# Nanobody variants against a Photorhabdus RES domain-containing protein

Target, a RES domain-containing protein from Photorhabdus: MVKKKDHELQGTLEFPERLSISNYCIWKAGKPIYRLHHEALSAVQFNPGYGSGRFNPIKATGTLYGAGDFGTAAMETLFHDVGSPSEGLPFDYEGLNQKVYSVIEPVTDLVLVELSARTLRRWGFTKSQVIDSTADKYPFTQRLAAKIHNQHFEAQGLQWSSKQDDGIAVMLFEDRVNKNSLSVIIESKSVSESESAMEDIETIIDDLAMVPINIGGGDPDD

Starting nanobody, numbered sequentially: EVQLVESGGGLVQPGGSLRLSCAASGFTFSDAPMAWYRQAPGKGRELVAGILLDGIPVYADSVKGRFTISRDNAKNTLYLQMNSLRPEDTAVYYCAAFQIPRGTKKRTPHWGQGTLVTVSS

Structure prediction before any mutation:
Amino acid sequence: MVKKKDHELQGTLEFPERLSISNYCIWKAGKPIYRLHHEALSAVQFNPGYGSGRFNPIKATGTLYGAGDFGTAAMETLFHDVGSPSEGLPFDYEGLNQKVYSVIEPVTDLVLVELSARTLRRWGFTKSQVIDSTADKYPFTQRLAAKIHNQHFEAQGLQWSSKQDDGIAVMLFEDRVNKNSLSVIIESKSVSESESAMEDIETIIDDLAMVPINIGGGDPDD
Amino acid sequence: EVQLVESGGGLVQPGGSLRLSCAASGFTFSDAPMAWYRQAPGKGRELVAGILLDGIPVYADSVKGRFTISRDNAKNTLYLQMNSLRPEDTAVYYCAAFQIPRGTKKRTPHWGQGTLVTVSS
Repeated sequence: MVKKKDHELQGTLEFPERLSISNYCIWKAGKPIYRLHHEALSAVQFNPGYGSGRFNPIKATGTLYGAGDFGTAAMETLFHDVGSPSEGLPFDYEGLNQKVYSVIEPVTDLVLVELSARTLRRWGFTKSQVIDSTADKYPFTQRLAAKIHNQHFEAQGLQWSSKQDDGIAVMLFEDRVNKNSLSVIIESKSVSESESAMEDIETIIDDLAMVPINIGGGDPDD
Repeated sequence: EVQLVESGGGLVQPGGSLRLSCAASGFTFSDAPMAWYRQAPGKGRELVAGILLDGIPVYADSVKGRFTISRDNAKNTLYLQMNSLRPEDTAVYYCAAFQIPRGTKKRTPHWGQGTLVTVSS
């Protein structure tokens, strides 16, 4: 009975008693975290529990999402809902209105739990169940994040390979990170007014073979 | 060799206070999250309090408001101030250090030998 191998998957409603971790990832001090967000929010705005994402809300803590590069942040936000195949689909530049990006850097190393295929398998899960799953699975993935937070006081957040891109996504636990240890390098810079941000976005549009439309935002005389 | 040496345990009346110390050596103290765990007879080891590299403390619900964890990186010493002690706080208290891996082989936490705290009237 213990250590069943035949015909039984261990992907039940229940987690193992202990989510053991053999390795942590270190997000080095000075390594930038990229965020695309609404202009009304600050670069270091933790979400106290609004909405529902893959790993938020967590009752015990606020959360902050980011990515290891601008392209991954853009894929997770601006291109999140682009269908497959993407070729020929419109990209509406009006969607860039009120979008800003920020770059923050931790001043000390961050200790993160990496949600790799090997770590997830150790717990009896697959990457498709946790990282690549659709929003109907978010209650499960949120409970997983909450259990990691509860069982591993040393974990300051989670790290994984983005579903939307091959880059690195990260989420920080508010109660484990001193807000003053997140240095703001770029504060809420307009995406549409940044030459480098627009160059990166246009590269993604080209890579996806999309068709840009409505250049100049929502104001007809612009 | 990593060494963690606890001290400051003893017998105390309910409502009393104790301060535990953990002297650490054999690793770079400032690079390791540290914690106090406790184990009552016949029970598993449980987290009491932890402290992150930047000084952020984490507490078990049962001790919030009564216990305070701190670290002194200059002295390589972890502390636990225990106030308003209750009989259910009776346990062996262990210091633990969690070395941060750098993509190397698996690491287990390092444990001290423990110090006994008895809360009894």

Nothing here is measured at the bench; all structures and effects on binding are model predictions.

## 1. Leucine 52 to phenylalanine

The starting nanobody is the first template, the design a mutation is made in and compared with. Its Leu52, in CDR2, rests against target Phe153, Glu154 and Arg176. Checked in silico, phenylalanine looks like a downgrade. The variant cannot be placed reliably on the target, perhaps because the ring is too bulky for this space.

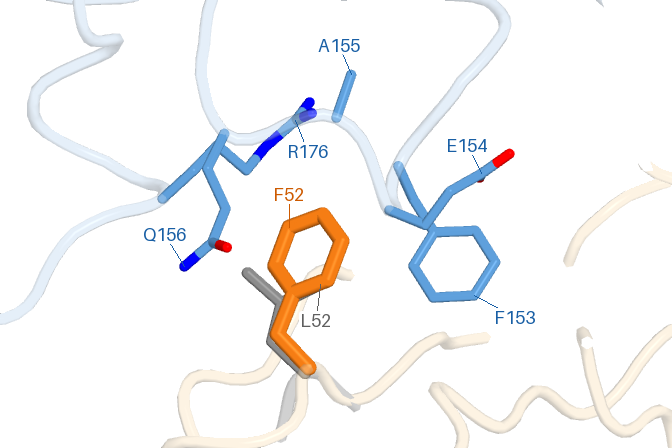
Leucine 52 to phenylalanine overlaid on the template's pose, with the old side chain gray, the new one orange and target residues, including Phe153, Glu154 and Arg176, blue. Here and below, any dashes link polar atoms that lie close in one sampled model; the text goes by what most predictions agree on, which may be fewer bonds.

## 2. Leucine 52 to isoleucine

Binder Leu52, still against target Phe153, Glu154 and Arg176, becomes its isomer. Predicted affinity sinks below the template's, and the binding geometry is uncertain. Size and hydrophobicity hardly change, so together with trial 1 this suggests that leucine's particular shape matters. Leu52 stays.

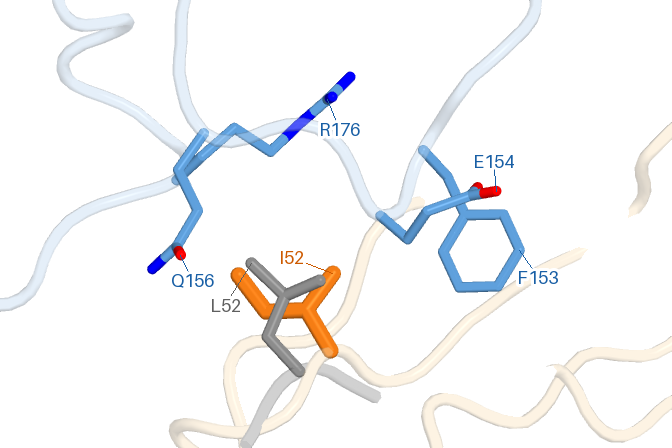
Leucine 52 to isoleucine, with target Phe153, Glu154, Gln156 and Arg176.

## 3. Phenylalanine 98 to glutamate

Phe98, in CDR3, lies against target Phe153. The computed effect of glutamate on binding is negative, and no dependable complex emerges. A carboxylate beside the target's aromatic ring would probably lose hydration with little in return. The template is unchanged.

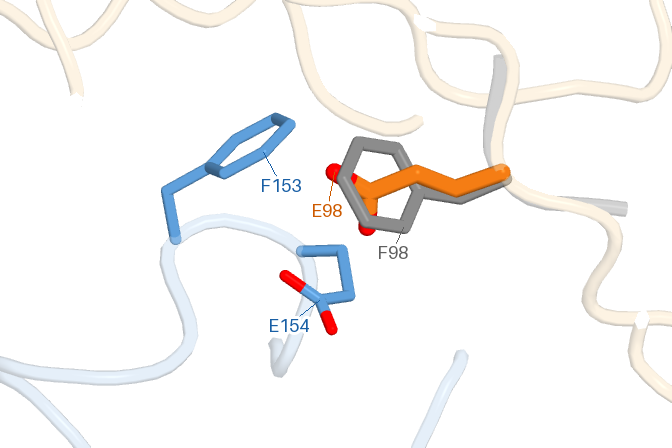
Phenylalanine 98 to glutamate overlaid on the template's pose, with target Phe153 and Glu154.

## 4. Isoleucine 56 to aspartate and isoleucine 100 to phenylalanine

Ile56 in CDR2 covers target Arg176, Val177 and Asn178, while Ile100 in CDR3 meets target Ile26 and Val111. With both mutations applied, binding is expected to weaken. The model settles on no clear arrangement, and the pair is dropped. Aspartate may give up useful nonpolar surface, or phenylalanine may crowd the target's strands; the trial cannot separate the two.

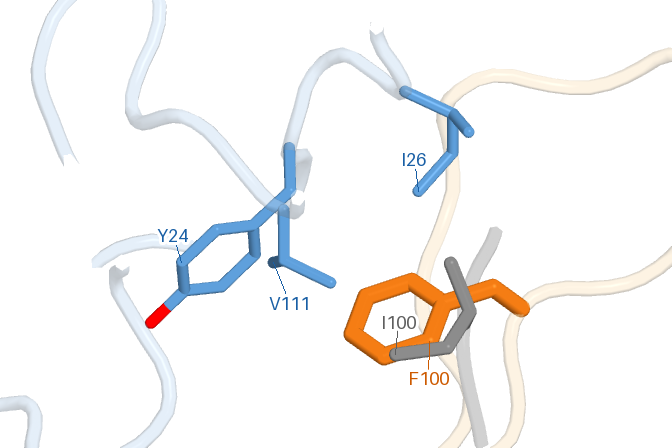
Isoleucine 100 to phenylalanine, with target Tyr24, Ile26 and Val111.

## 5. Aspartate 54 to tryptophan

Asp54, in CDR2, only grazes target Gln156, Asn178 and Ser181. In the model, tryptophan looks like a step down, and the variant's position on the target is unresolved. This polar edge plausibly suits a small, hydrated side chain better than a large indole. Asp54 stays.

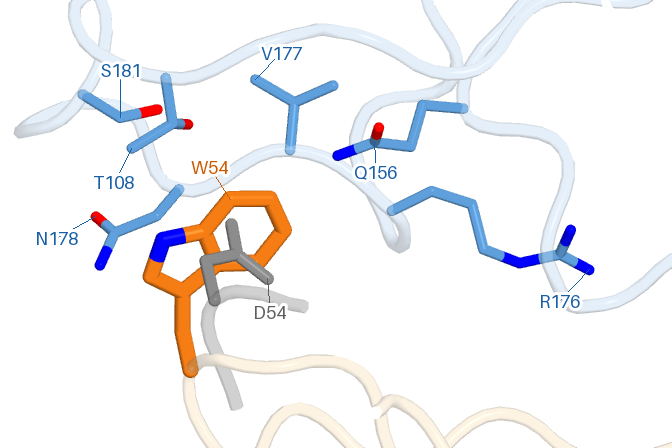
Aspartate 54 to tryptophan, with target residues including Thr108, Gln156, Asn178 and Ser181.

## 6. Valine 58 to isoleucine and phenylalanine 98 to valine

Val58 in CDR2 touches target Phe153 and Arg176, and binder Phe98 meets the same Phe153 ring. The variant's predicted affinity rises above the template's, so both mutations carry forward. Ile58 keeps both partners, and Val98 contacts target Glu154 as well as Phe153. The added carbon at 58 may fill a gap, or the smaller residue at 98 may let the target ring seat better, but neither is tested alone.

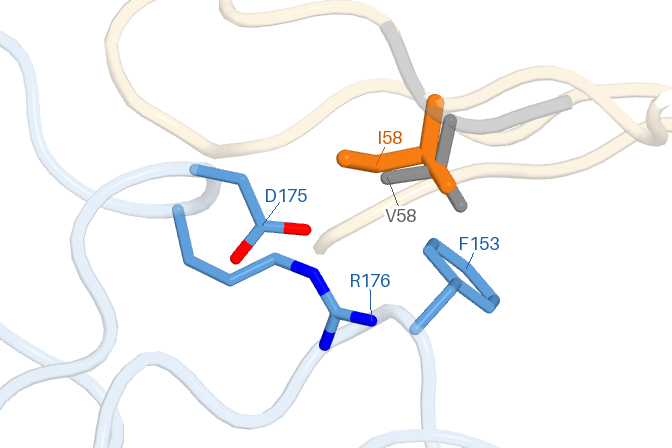
Valine 58 to isoleucine, with target Phe153, Asp175 and Arg176.

## 7. Isoleucine 58 to asparagine

The template's Ile58 sits against target Phe153 and Arg176. The modelled effect of asparagine on binding is negative. Asn58 only brushes those residues, which suggests that a polar amide cannot replace hydrocarbon against the ring and the arginine's aliphatic stem. Ile58 stays.

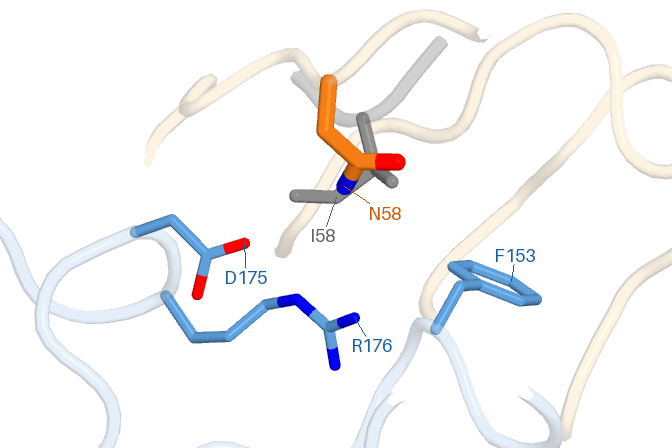
Isoleucine 58 to asparagine, with target Phe153, Asp175 and Arg176.

## 8. Proline 33 to alanine

Pro33, in CDR1, contacts target Phe153 and Glu154. With alanine in its place, binding is predicted to strengthen, and this variant becomes the template. Ala33 keeps only the Phe153 contact, while binder Arg107 gains one with target Ile21. Removing the proline ring may free space or relax the backbone enough for neighboring loops to settle.

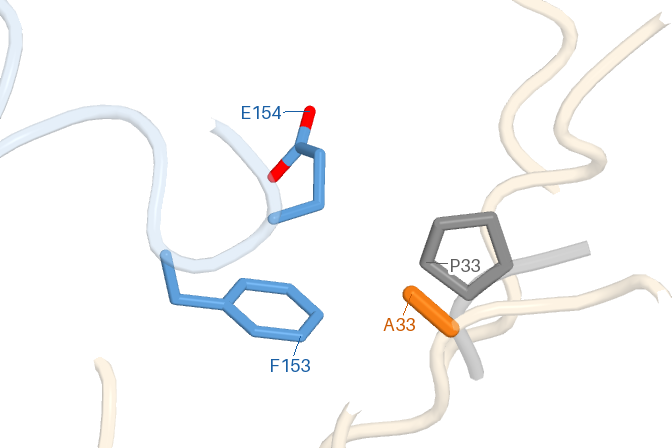
Proline 33 to alanine, with target Phe153 and Glu154.

## 9. Isoleucine 51 to asparagine and threonine 104 to isoleucine

Ile51 in CDR2 has marginal contact with target Phe153, as does Thr104 in CDR3 with target Ile26. In silico, the pair looks like a downgrade and is not kept. Neither new residue holds a contact with the target, although binder Tyr37 and Val98 both come against Phe153. The contacts do not explain the decline. Position 51 usually faces a nanobody's interior, where asparagine could be disruptive, but its effect is not isolated.

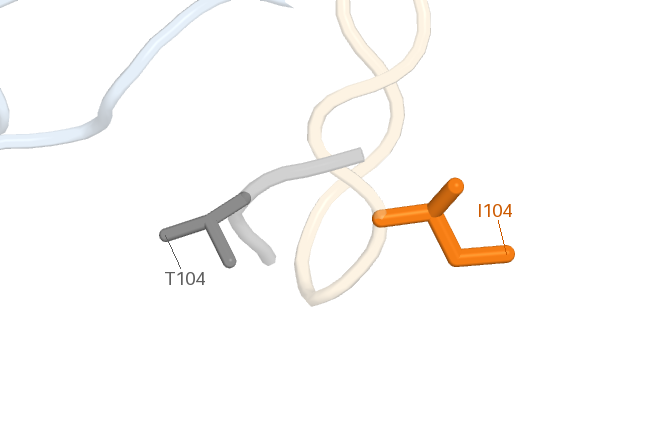
Threonine 104 to isoleucine, with the template overlaid on the new pose and no target residue near enough to draw.

## 10. Alanine 35 to valine

Ala35, in CDR1, lies against target Phe153. The valine variant's computed affinity falls far below the template's, and no trustworthy bound structure results. The likely cause is that valine's two extra carbons intrude on the space the target ring occupies. Ala35 stays.

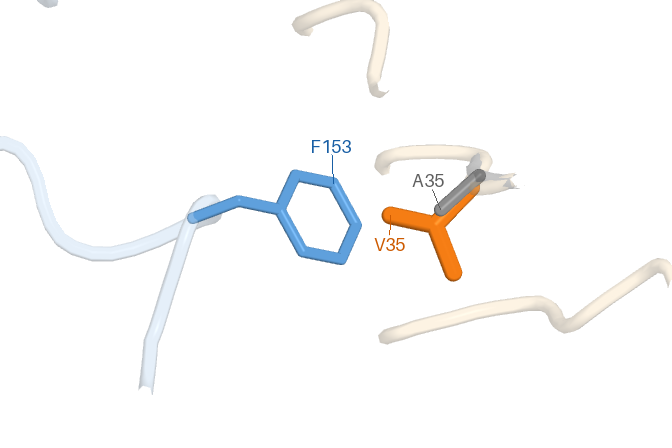
Alanine 35 to valine overlaid on the template's pose, with target Phe153.

## 11. Proline 101 to tyrosine and arginine 107 to isoleucine

In CDR3, Pro101 now only skims target Ile26. Binder Arg107 lies along target Ile21, Ser22 and Tyr24, with a backbone-to-backbone hydrogen bond to Ser22 and a salt bridge to Glu154. The predicted effect of the two mutations is about neutral, so the template stands.

Tyr101 rests on target Ile26 and hydrogen-bonds to Asp109, and binder Val98 picks up target Phe153. Of the arginine's partners, Ile107 retains only Tyr24. A gain at 101 may be offsetting a loss at 107.

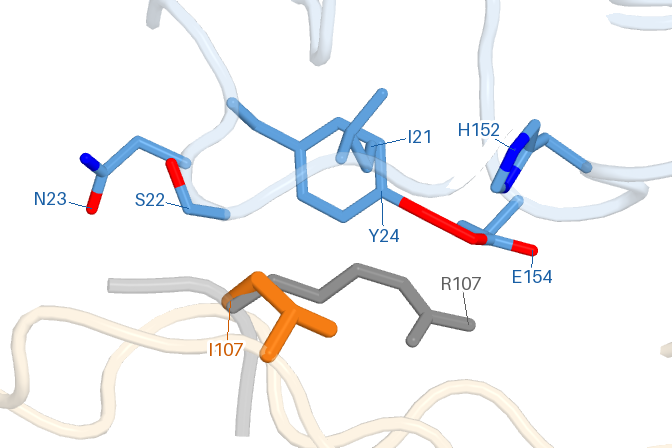
Arginine 107 to isoleucine, with target residues including Ile21, Ser22, Tyr24 and Glu154.

## 12. Arginine 107 to tyrosine

Binder Arg107, with its bonds to target Ser22 and Glu154, now changes alone. When tyrosine replaces it, binding is expected to weaken. Tyr107 still touches target Ile21 and Tyr24, and binder Val98 again meets Phe153, but the salt bridge and backbone bond disappear. Packing alone apparently cannot replace these polar links, so Arg107 stays.

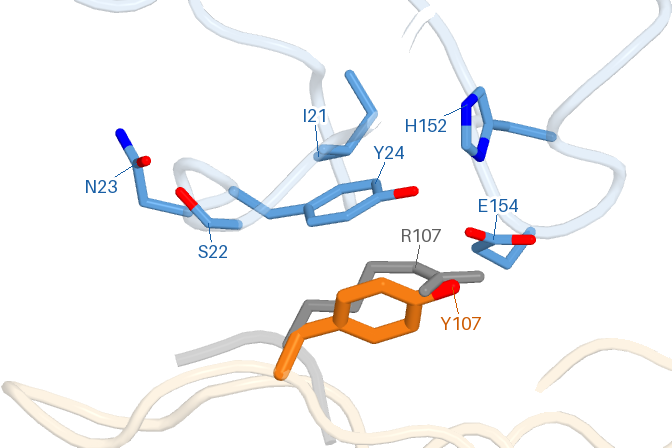
Arginine 107 to tyrosine, with target residues including Ile21, Ser22, Tyr24 and Glu154.

## 13. Isoleucine 51 to proline

Binder Ile51 scarcely reaches target Phe153. Checked computationally, proline looks like a severe downgrade and is discarded. The complex cannot be modelled with confidence. So light a contact is unlikely to explain this; more probably proline, which lacks a backbone NH, distorts the strand that positions binder Leu52.

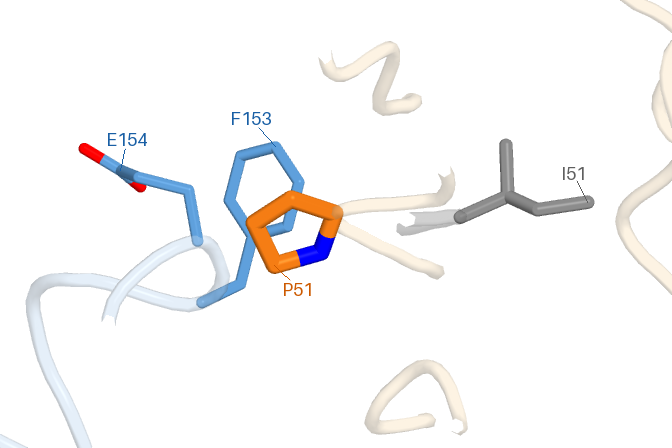
Isoleucine 51 to proline overlaid on the template's pose, with target Phe153 and Glu154.

## 14. Isoleucine 56 to leucine

Binder Ile56 spans target Arg176, Val177 and Asn178. The leucine variant's predicted affinity climbs above the template's, and the mutation is kept. Leu56 has the same partners, while binder Tyr37 and Val98 gain contact with target Phe153, and binder Ile100 with target Tyr24. Moving the side chain's branch point may let the whole binding face sit more snugly.

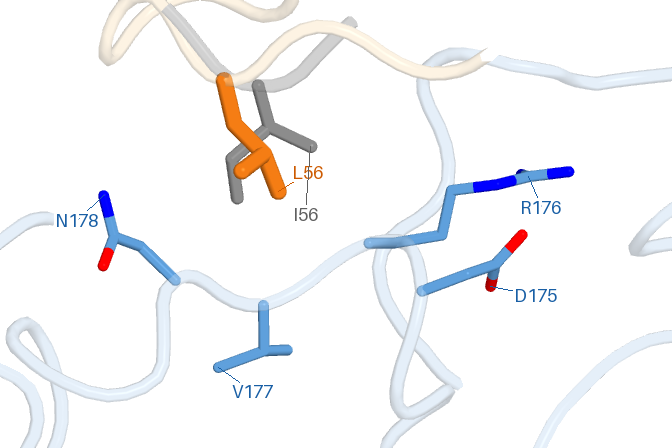
Isoleucine 56 to leucine, with target Asp175, Arg176, Val177 and Asn178.

## 15. Methionine 34 to lysine and glycine 103 to glutamate

Met34 in CDR1 grazes target Phe153, and Gly103 in CDR3 has no consistent target partner. The computed effect on binding is positive, and both mutations join the template. Neither new residue engages the target more than before, but binder Thr104 gains a backbone hydrogen bond with target Asn23. The benefit may be indirect, through loop shape, and cannot be assigned to either mutation.

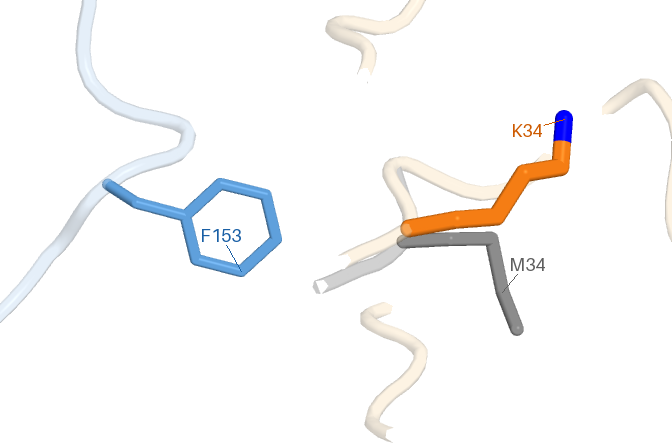
Methionine 34 to lysine, with target Phe153.

## 16. Valine 98 to tyrosine and lysine 106 to asparagine

In CDR3, Val98 contacts target Phe153 and Glu154, while Lys106 brushes target Ser22 and Asn23. With both mutations applied, binding is predicted to weaken sharply, so neither is kept.

Tyr98 retains valine's partners, and Asn106 has no stable one. Binder Leu52 gains target Glu154 and Gln156, and binder Ile100 also reaches Glu154. However, binder Tyr37 leaves Phe153, and the backbone hydrogen bonds from binder Thr104 and Lys105 to target Asn23 and Tyr24 are lost. A bulky ring at 98 may shift the interface, consistent with trial 6, though Asn106 could also unsettle CDR3.

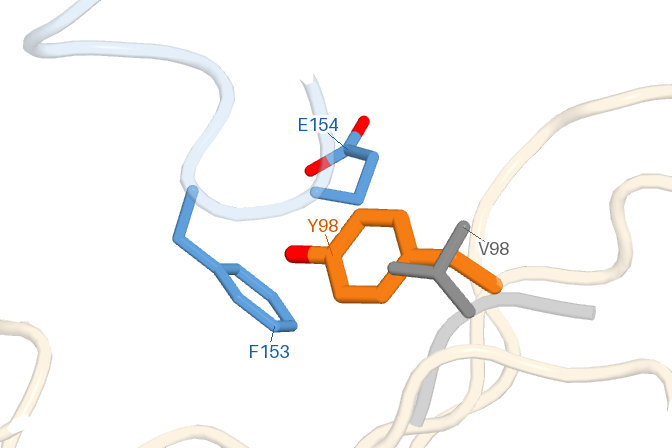
Valine 98 to tyrosine, with target Phe153 and Glu154.

## The resulting design and the target's preferences

The best design is the trial 15 variant, predicted to bind far better than the start. It carries Ala33, Lys34, Leu56, Ile58, Val98 and Glu103.

Final sequence: EVQLVESGGGLVQPGGSLRLSCAASGFTFSDAAKAWYRQAPGKGRELVAGILLDGLPIYADSVKGRFTISRDNAKNTLYLQMNSLRPEDTAVYYCAAVQIPRETKKRTPHWGQGTLVTVSS

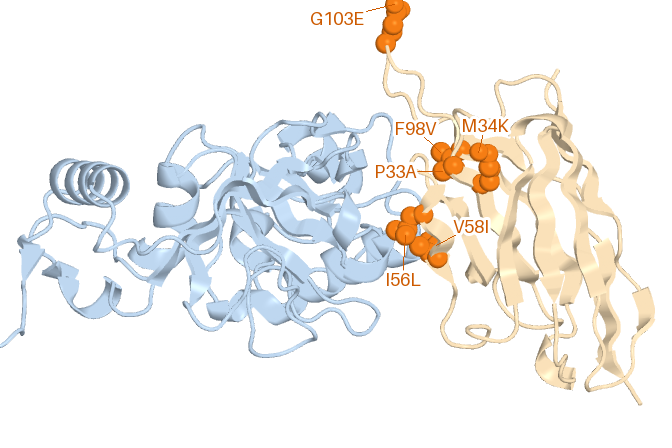
The final complex, with the target pale blue, the binder pale orange and side chains that differ from the start as orange spheres.

The predictions favor a closely fitted nonpolar pocket around target Phe153. The binder builds it from small alanines at 33 and 35, framework Tyr37 and Leu47, and aliphatic Leu52, Ile58 and Val98. Beside the pocket, leucine at 56 suits the target stretch from Arg176 to Asn178.

CDR3 supplies a second patch. Its hydrophobic Ile100 meets target Tyr24 and Val111, and its Thr104, Lys105 and Arg107 form backbone hydrogen bonds along target Ser22 to Tyr24. The predictions favor arginine at 107, which is long and positive enough to pair with target Glu154.

The modelled results argue against extra bulk at binder position 35, proline at 51, phenylalanine or isoleucine at 52, tryptophan at 54, and asparagine at 58 or glutamate at 98 in the pocket lining. Aromatic residues at 98 also look unfavorable, although that inference rests only on paired mutations.